User: The target is transcription elongation factor Spt5 from Acidianus ambivalens: MESKIRNYYAVKVTGGQEVSVGLMLEERAKTNNIPEIYSIIVPPGLKGYVIVEASGPHVVKLLIAGIRHVRGIAQGLVPKDHIVKMVSKKVTGPTIKEGDLVEVVSGPFRGMQAQVVKVTEGKGEVVLNILESAFPLQVTIPVDQVKPVKKT

The starting design is a 93-residue minibinder: GPRYVLRLRLTSDDADVPPGLRMPYFVVNPEALDSGLSDEERREFAEDRAEILLAALDAHGADTPRVRRWRELAEALRAAAERDEPFVAEVLD

Predicted starting complex, target first:
């Protein structure tokens, strides 16, 4: 008569570390043979969280204990329908790589084209080489202040 | 033994993987989950996993051979769960 409970928990993590934490949690669940961790999901565009499917919060607490960049478990459960919405959400932030051409969309460099020099993972910033400057000019700005220039 | 196992690694930066599908989705090995789950619970897991994968594929998928293969596997998992038939597949890219 007794069935296992299956719930989705949102684990709070440092922004930009979602994939790294997801990989560490998956490895720990397998290495420590934690039987009631059923899946781990890092939905695209969900900043600051990793989703863990488990039998209860105590198992999730055991899983995350001592893992760097984990800040705790969010209060409450995430319904499956919310998970479906999260993975269905369009990725509104561009994927920005070193070497990409971008346009600055806000701030004092608005409207200028730049080449990405470096992506600062975990901080949400990019280092840009402003291409329309009369002198070498590198700036660090938030990634949400740039958009990709179409490559075709 | 395991009845509904689909392992996909969706963390690839490969050019043919759309950005919206570049997410870690780890299905922890059912054998590591222990045999404490009922057959209905295993079927529900399979159905939920297929639904989540198909939702992501519907929203972000391009018409490429790799994305078509992932969709075929997700649909096969759903169909196997609906017919109460075993399903085992593994794609590690």
């Amino acid at each position: 008569m007794e069935s296992k409970i299956r719930n989705y928990y949102a684990v709070k993590v440092t922004g930009g570390q979602e994939v790294s934490v997801g990989l560490m949690l998956e490895e720990r669940a397998k290495t420590n043979n934690i039987p009631e961790i059923y899946s781990i999901i890092v939905p695209p565009g969900l900043k600051g969280y990793v989703i863990v499917e488990a039998s209860g919060p105590h198992v999730v607490k055991l899983l995350i204990a001592g893992i760097r960049h984990v800040r705790g478990i969010a209060q409450g459960l995430v319904p499956k329908d919310h998970i479906v919405k999260m993975v269905s959400k369009k990725v509104t932030g561009p994927t920005i790589k070193e070497g990409d051409l971008v346009e600055v969309v806000s701030g004092p460099f608005r409207g200028m084209q730049a080449q990405v020099v470096k992506v600062t993972e975990g901080k949400g910033e990019v280092v840009l080489n402003i291409l329309e400057s009369a002198f070498p000019l590198q700036v660090t700005i938030p990634v949400d202040q740039v958009k990709p220039v179409k490559k075709t | 033994g395991p009845r509904y196992v689909l392992r996909l690694r969706l963390t690839s930066d490969d050019a043919d993987v759309p950005p919206g599908l570049r997410m870690p989705y780890f299905v922890v090995n059912p054998e590591a989950l222990d045999s404490g789950l009922s057959d209905e619970e295993r079927r529900e897991f399979a159905e939920d996993r297929a639904e989540i994968l198909l939702a992501a594929l519907d929203a972000h998928g391009a018409d490429t051979p790799r994305v078509r293969r992932w969709r075929e596997l997700a649909e096969a998992l759903r169909a196997a769960a609906e017919r109460d038939e075993p399903f085992v597949a593994e794609v590690l890219d």

Where does it sit?

Advisor: Its second strand pairs with the target strand spanning Y38 to V42, beside the target helix carrying G22, L23 and E26. Its second helix lies against target R6 and the stretch from K80 to K90. All structures and mutation effects here are computed, not measured.

User: Does F26->V + F45->V + H60->E enhance binding to Spt5?

Advisor: No, predicted binding drops, so the starting design remains the parent. Strand residue 26 loses target G22, L23 and E26, and helix residue 45 loses target Y38. Binder E60 gains a salt bridge to target K90 but gives up histidine's hydrogen bonds to the V87 and K89 backbone. The binder also shifts, making the cause hard to isolate.

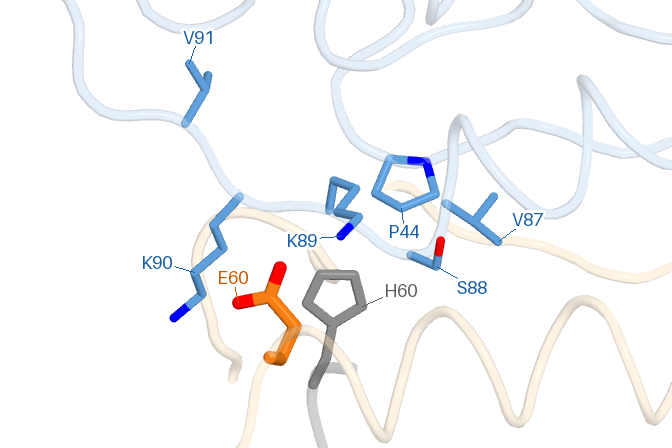
H60->E near target V87, K89 and K90, with the old side chain gray, the new one orange and target residues blue. Only one of the repeated predictions is pictured each time, with dashes for its possible hydrogen bonds; the text goes by what most predictions agree on, which may be fewer bonds.

User: How does L10->S + Y25->K + V67->T compare with the parent?

Advisor: It is predicted to underperform, and the model cannot place it reliably. In the parent, strand residue Y25 touches target I41, while binder L10 and V67 make no lasting contact. Either the interface or the fold could be suffering.

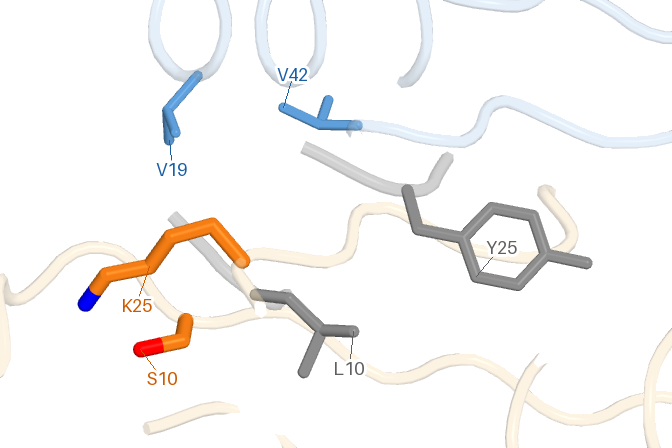
Y25->K + L10->S with target V19 and V42, the old binder overlaid on the new pose.

User: Should I expect G20->I + A55->N + A56->F to boost binding?

Advisor: No, expect no change. Binder loop residue I20 sits more firmly on target P44 and V91. On the second helix, N55 meets target V84, and F56 reaches target P44 while keeping V87. The extra contacts bring no apparent benefit.

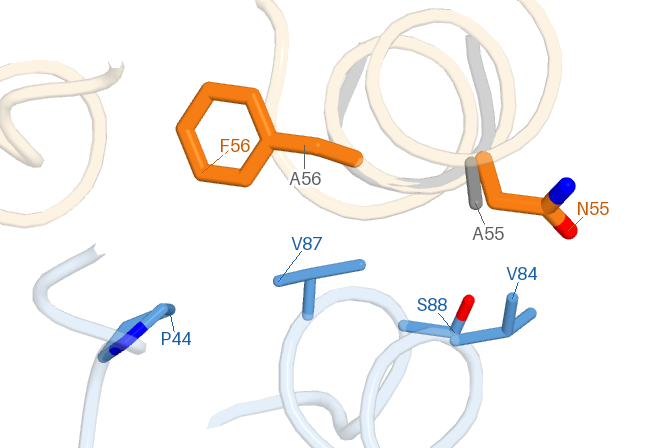
A55->N + A56->F near target P44, V84 and V87, the old binder overlaid on the new pose.

User: Is E31->Q + L37->M tolerated without loss of affinity?

Advisor: Yes, predicted affinity even improves, making this the parent. On the first helix, Q31 hydrogen-bonds to target N33 and touches P35, where glutamate had no stable partner. Loop residue M37 settles against target K4, R6 and Y38, whereas leucine only grazed that patch. A neutral amide and a longer, flexible side chain may both help.

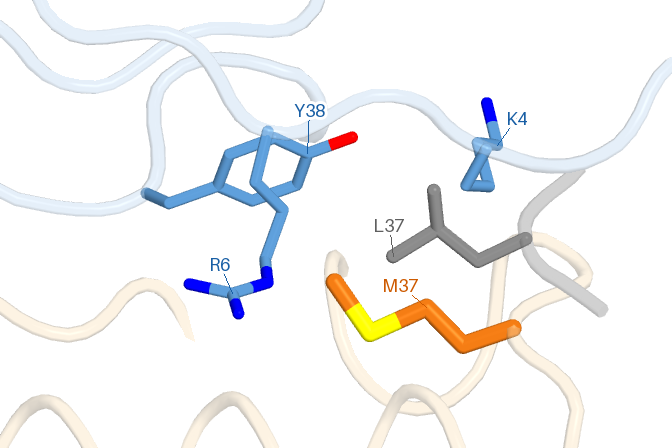
L37->M beside target K4, R6 and Y38.

User: Would L21->Q + V27->F + R49->H be preferred over the parent?

Advisor: Yes, it is predicted to bind better and becomes the parent. Strand residue 27, which touched only target E26, adds K30 and I40 and pairs with the I40 backbone. Its ring plausibly suits the nonpolar parts of those side chains. Binder Y25 now reaches target L23 and E26. Helix residue 49 trades a salt bridge with target E53 for a hydrogen bond and loses S39, while binder Q21 stays unengaged. No mutation can be credited alone.

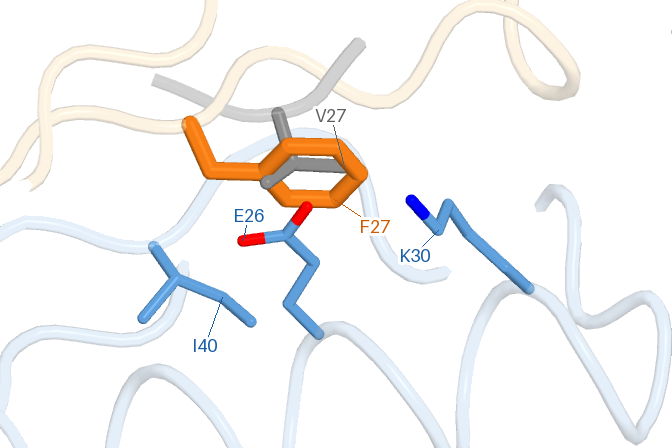
V27->F beside target E26, K30 and I40.

User: Does Y25->F + A56->M enhance binding?

Advisor: No, modelled binding is unaltered. Binder F25 loses the hydroxyl's hydrogen bonds to target G22 and E26 but keeps the ring packing, suggesting those bonds are dispensable. Binder M56 rests on target V87, as alanine does.

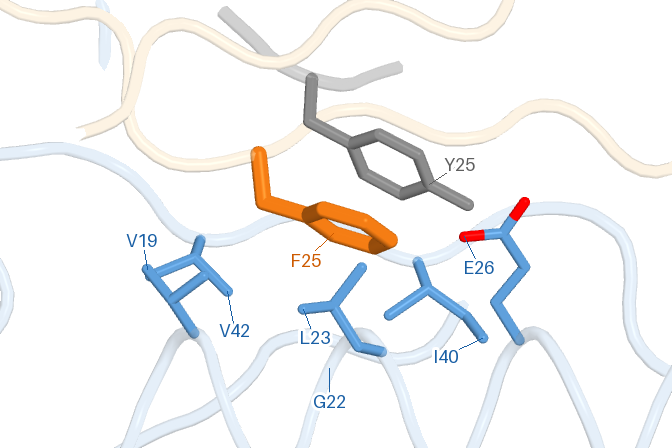
Y25->F among target G22, L23, E26 and V42.

User: Evaluate N29->V + H60->Y against the parent.

Advisor: It is expected to underperform. Valine in the loop touches target A29 and I40 but cannot replace asparagine's hydrogen bonds to the I34 and I37 backbone. Binder Y60 merely grazes target K90, losing P44 and the bonds to V87 and K89. Losing these polar links to the target backbone is a plausible cause.

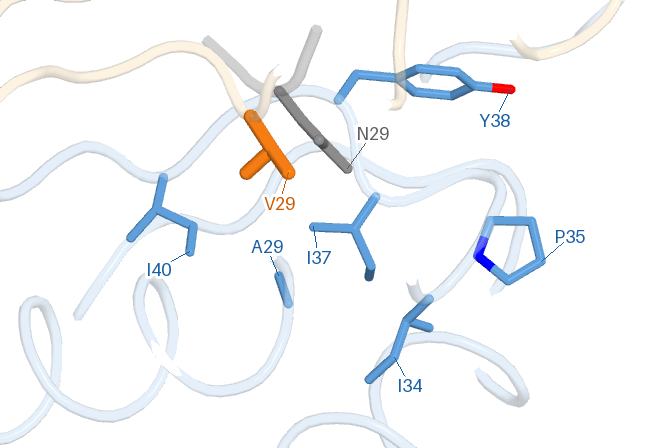
N29->V near target I34, I37 and Y38.

User: Should I expect a boost from Y25->L + F27->V?

Advisor: No, expect a decline. The strand keeps its backbone pairing, but both side chains lose packing against target I40. Residue 27 also loses target K30, and residue 25 its hydroxyl bonds. This particular pair may cover the surface too thinly.

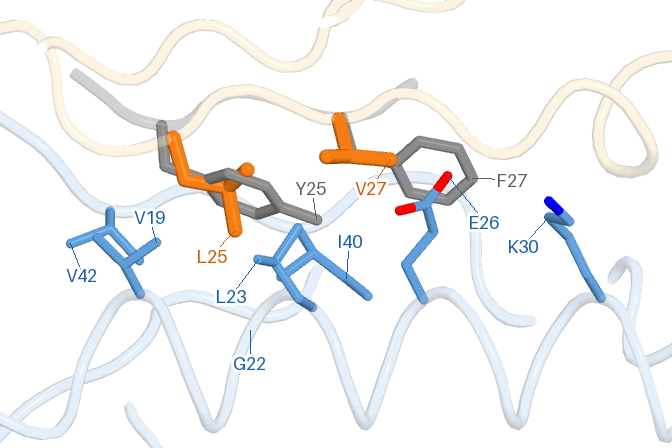
Y25->L + F27->V near target L23, E26, K30 and I40.

User: Is P24->W + F27->Y tolerated?

Advisor: Yes, with predicted affinity unchanged. Binder Y27 keeps phenylalanine's contacts, so a hydroxyl seems to fit. In the loop, tryptophan exchanges proline's packing on target P43 and P44 for glancing contacts.

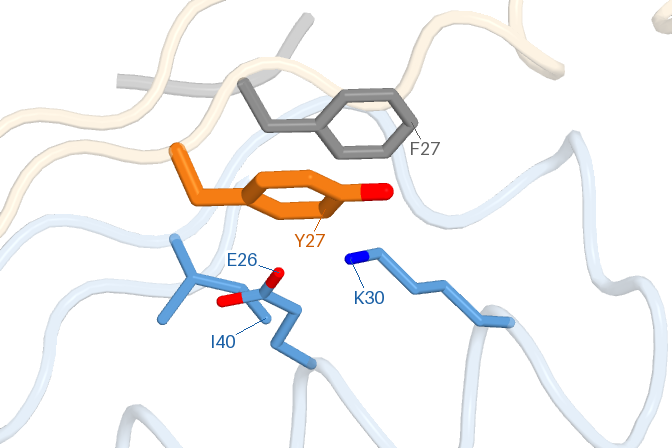
F27->Y beside target E26, K30 and I40.

User: Would A32->Y + E41->T + D48->Q be preferred?

Advisor: No, neither it nor the parent is predicted to bind better. Helix residue 48 swaps salt bridges with target R6 and K80 for hydrogen bonds to Y8 and E53, perhaps an even trade. Binder residue 32 stays on target Y38, and residue 41 moves from target K4 to R6.

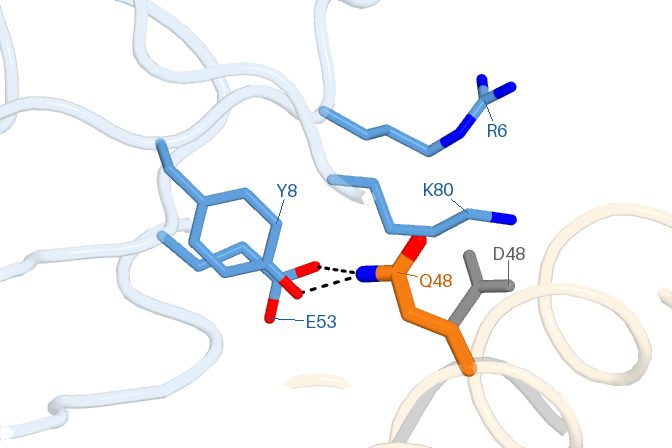
D48->Q among target R6, Y8, E53 and K80.

User: Does T11->S + G20->S + Y25->E enhance binding?

Advisor: No, it probably reduces predicted binding. Binder E25 keeps target V42 and adds V19, but leaves G22, L23, E26 and I40. A carboxylate may suit this largely nonpolar patch poorly, especially beside an acid. Binder S20 gains a hydrogen bond to target D144, and binder S11 stays unengaged.

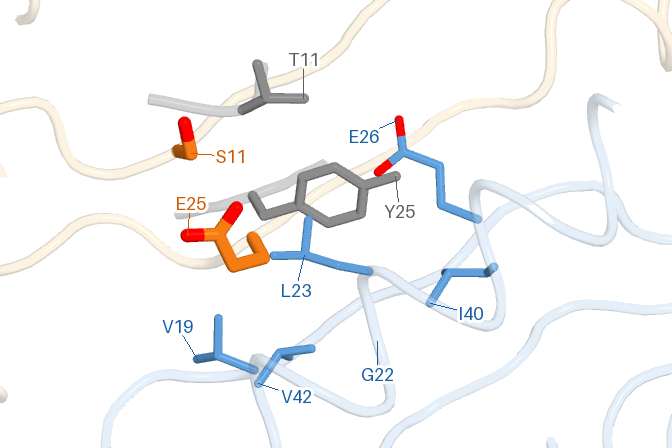
Y25->E + T11->S with target V19, L23, E26 and V42.

User: How does Y25->L + F27->T + L73->F compare?

Advisor: It is predicted to match the parent. Binder L25 again loses tyrosine's hydroxyl bonds, but T27, unlike the earlier valine, hydrogen-bonds to target E26 and retains packing against I40. That may compensate, although binder F73, off the interface in the third helix, also distinguishes the two rounds.

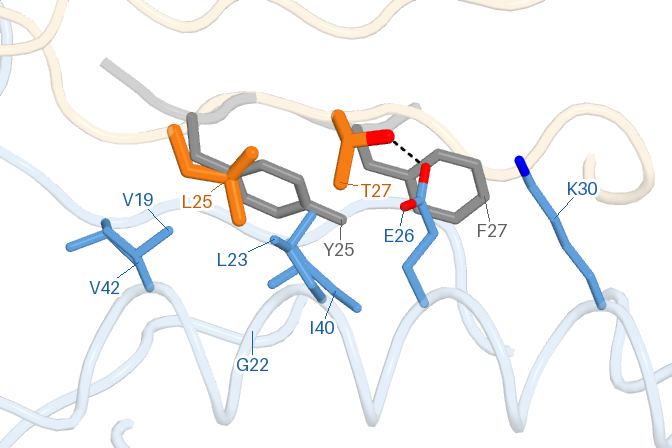
Y25->L + F27->T near target L23, E26 and I40.

User: Should I expect R9->I + H49->Y to boost binding?

Advisor: No, expect no change. First-strand residue 9 loses target L23 and its salt bridge to E26. Binder Y49 keeps the hydrogen bond to target E53 and adds packing there and on S39, possibly offsetting that loss.

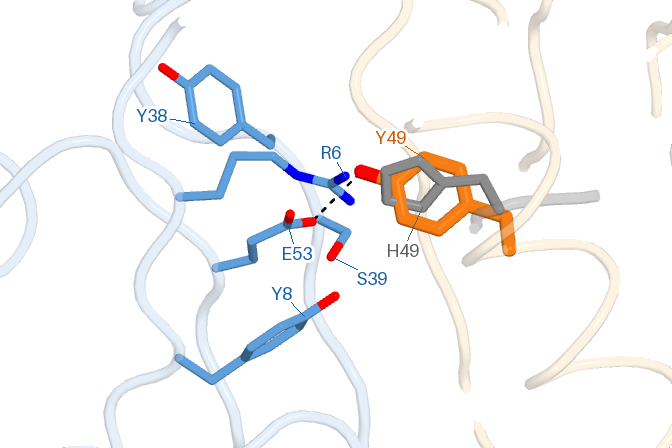
H49->Y near target S39 and E53.

User: Is T11->I + A56->R tolerated?

Advisor: Yes, computed affinity is unchanged. Binder R56 keeps target V87, reaches P44 and hydrogen-bonds to the V87 and K89 backbone, while binder P24 loses its packing nearby. Loop residue 11 still has no lasting partner.

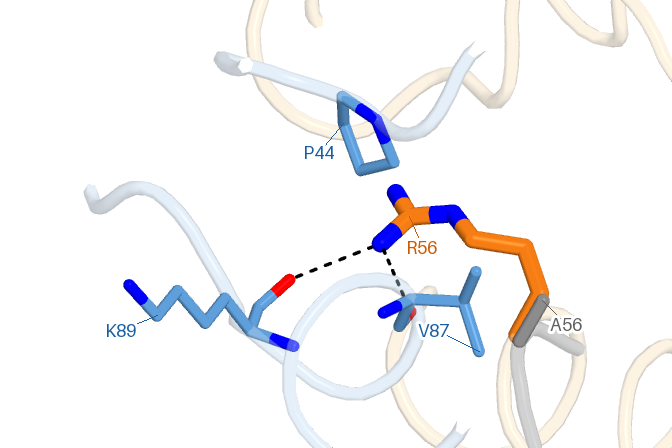
A56->R near target P44, V87 and K89, the old binder overlaid on the new pose.

User: Would F26->I + W70->N + E90->V be preferred?

Advisor: Yes, it is predicted to bind better and becomes the parent. Strand residue I26 lies against target I41, just as phenylalanine does in the outgoing parent. Binder positions 70 and 90 stay off the interface, so the contacts do not explain the gain.

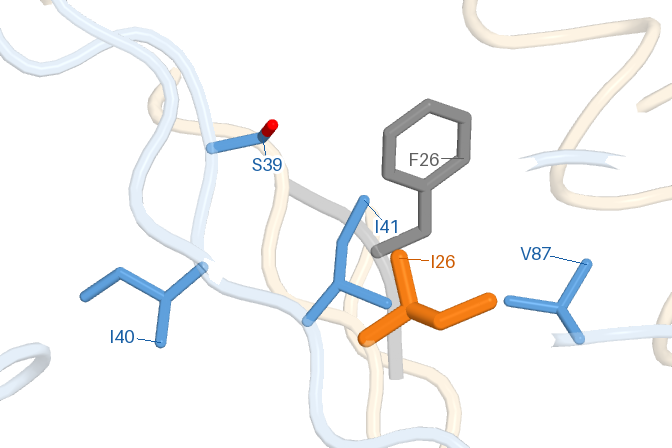
F26->I near target I41 and V87.

User: Does G20->S + Y25->N + L73->F enhance binding?

Advisor: No, it reduces predicted binding. Binder N25 holds target V42 but loses G22, L23 and E26, perhaps being too short and polar to span the patch. Binder S20 shifts to target P142 and D144, while binder F73 finds no partner.

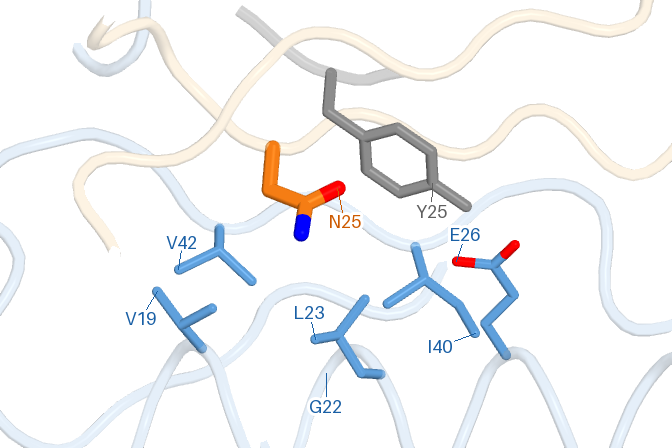
Y25->N near target G22, L23, E26 and V42.

User: Evaluate Y25->N + L57->V against the parent.

Advisor: It is expected to underperform. Binder N25 loses the same contacts, and helix residue 57 has no steady ones before or after. Two declines sharing asparagine point toward position 25, though neither round isolates it.

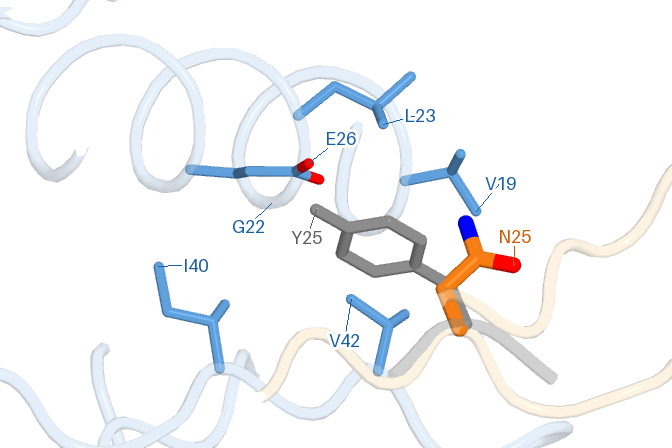
Y25->N with target L23, E26, I40 and V42.

User: Which design is best overall?

Advisor: The current parent, predicted to bind far better than the start, with a moderately confident interface. It carries L21->Q + F26->I + V27->F + E31->Q + L37->M + R49->H + W70->N + E90->V.

Its sequence is: GPRYVLRLRLTSDDADVPPGQRMPYIFVNPQALDSGMSDEERREFAEDHAEILLAALDAHGADTPRVRRNRELAEALRAAAERDEPFVAVVLD

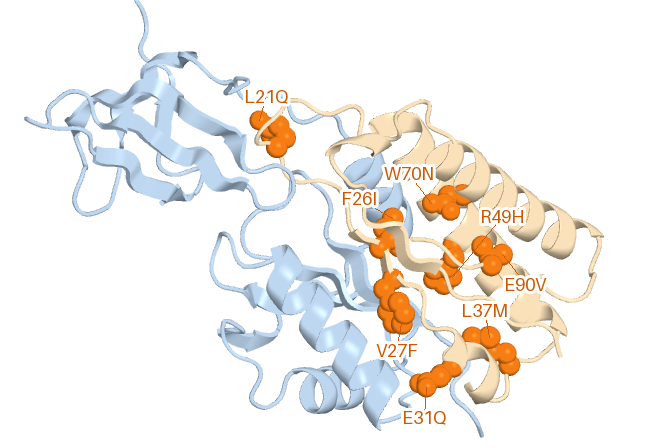
The final complex, with the target pale blue, the binder pale orange and side chains that differ from the start as orange spheres.

User: What does this target want from a binder?

Advisor: The predictions favor backbone pairing from binder positions 25, 27 and 29 to target V42, I40 and Y38. Position 25 suits tyrosine or phenylalanine against target G22 and L23, position 26 a hydrophobic residue on target I41, and position 27 an aromatic ring over target E26, K30 and I40. Leucine at 25 with threonine at 27 also holds up in one combination.

Around that strand, they favor hydrogen bonds from binder N29, Q31 and H60, with binder M37 and F45 on target Y38. The second helix offers acids at 48 and 51 to target K80, though glutamine appears acceptable at 48, and nonpolar I52 to target I41, I83 and V87.

They argue against lysine, asparagine and probably glutamate at 25, leucine there paired with valine at 27, and replacing H60 alongside valines at 29 or at 26 and 45. Extra bulk at 56 shows no predicted benefit. All these preferences come from combined mutations, so each remains an inference.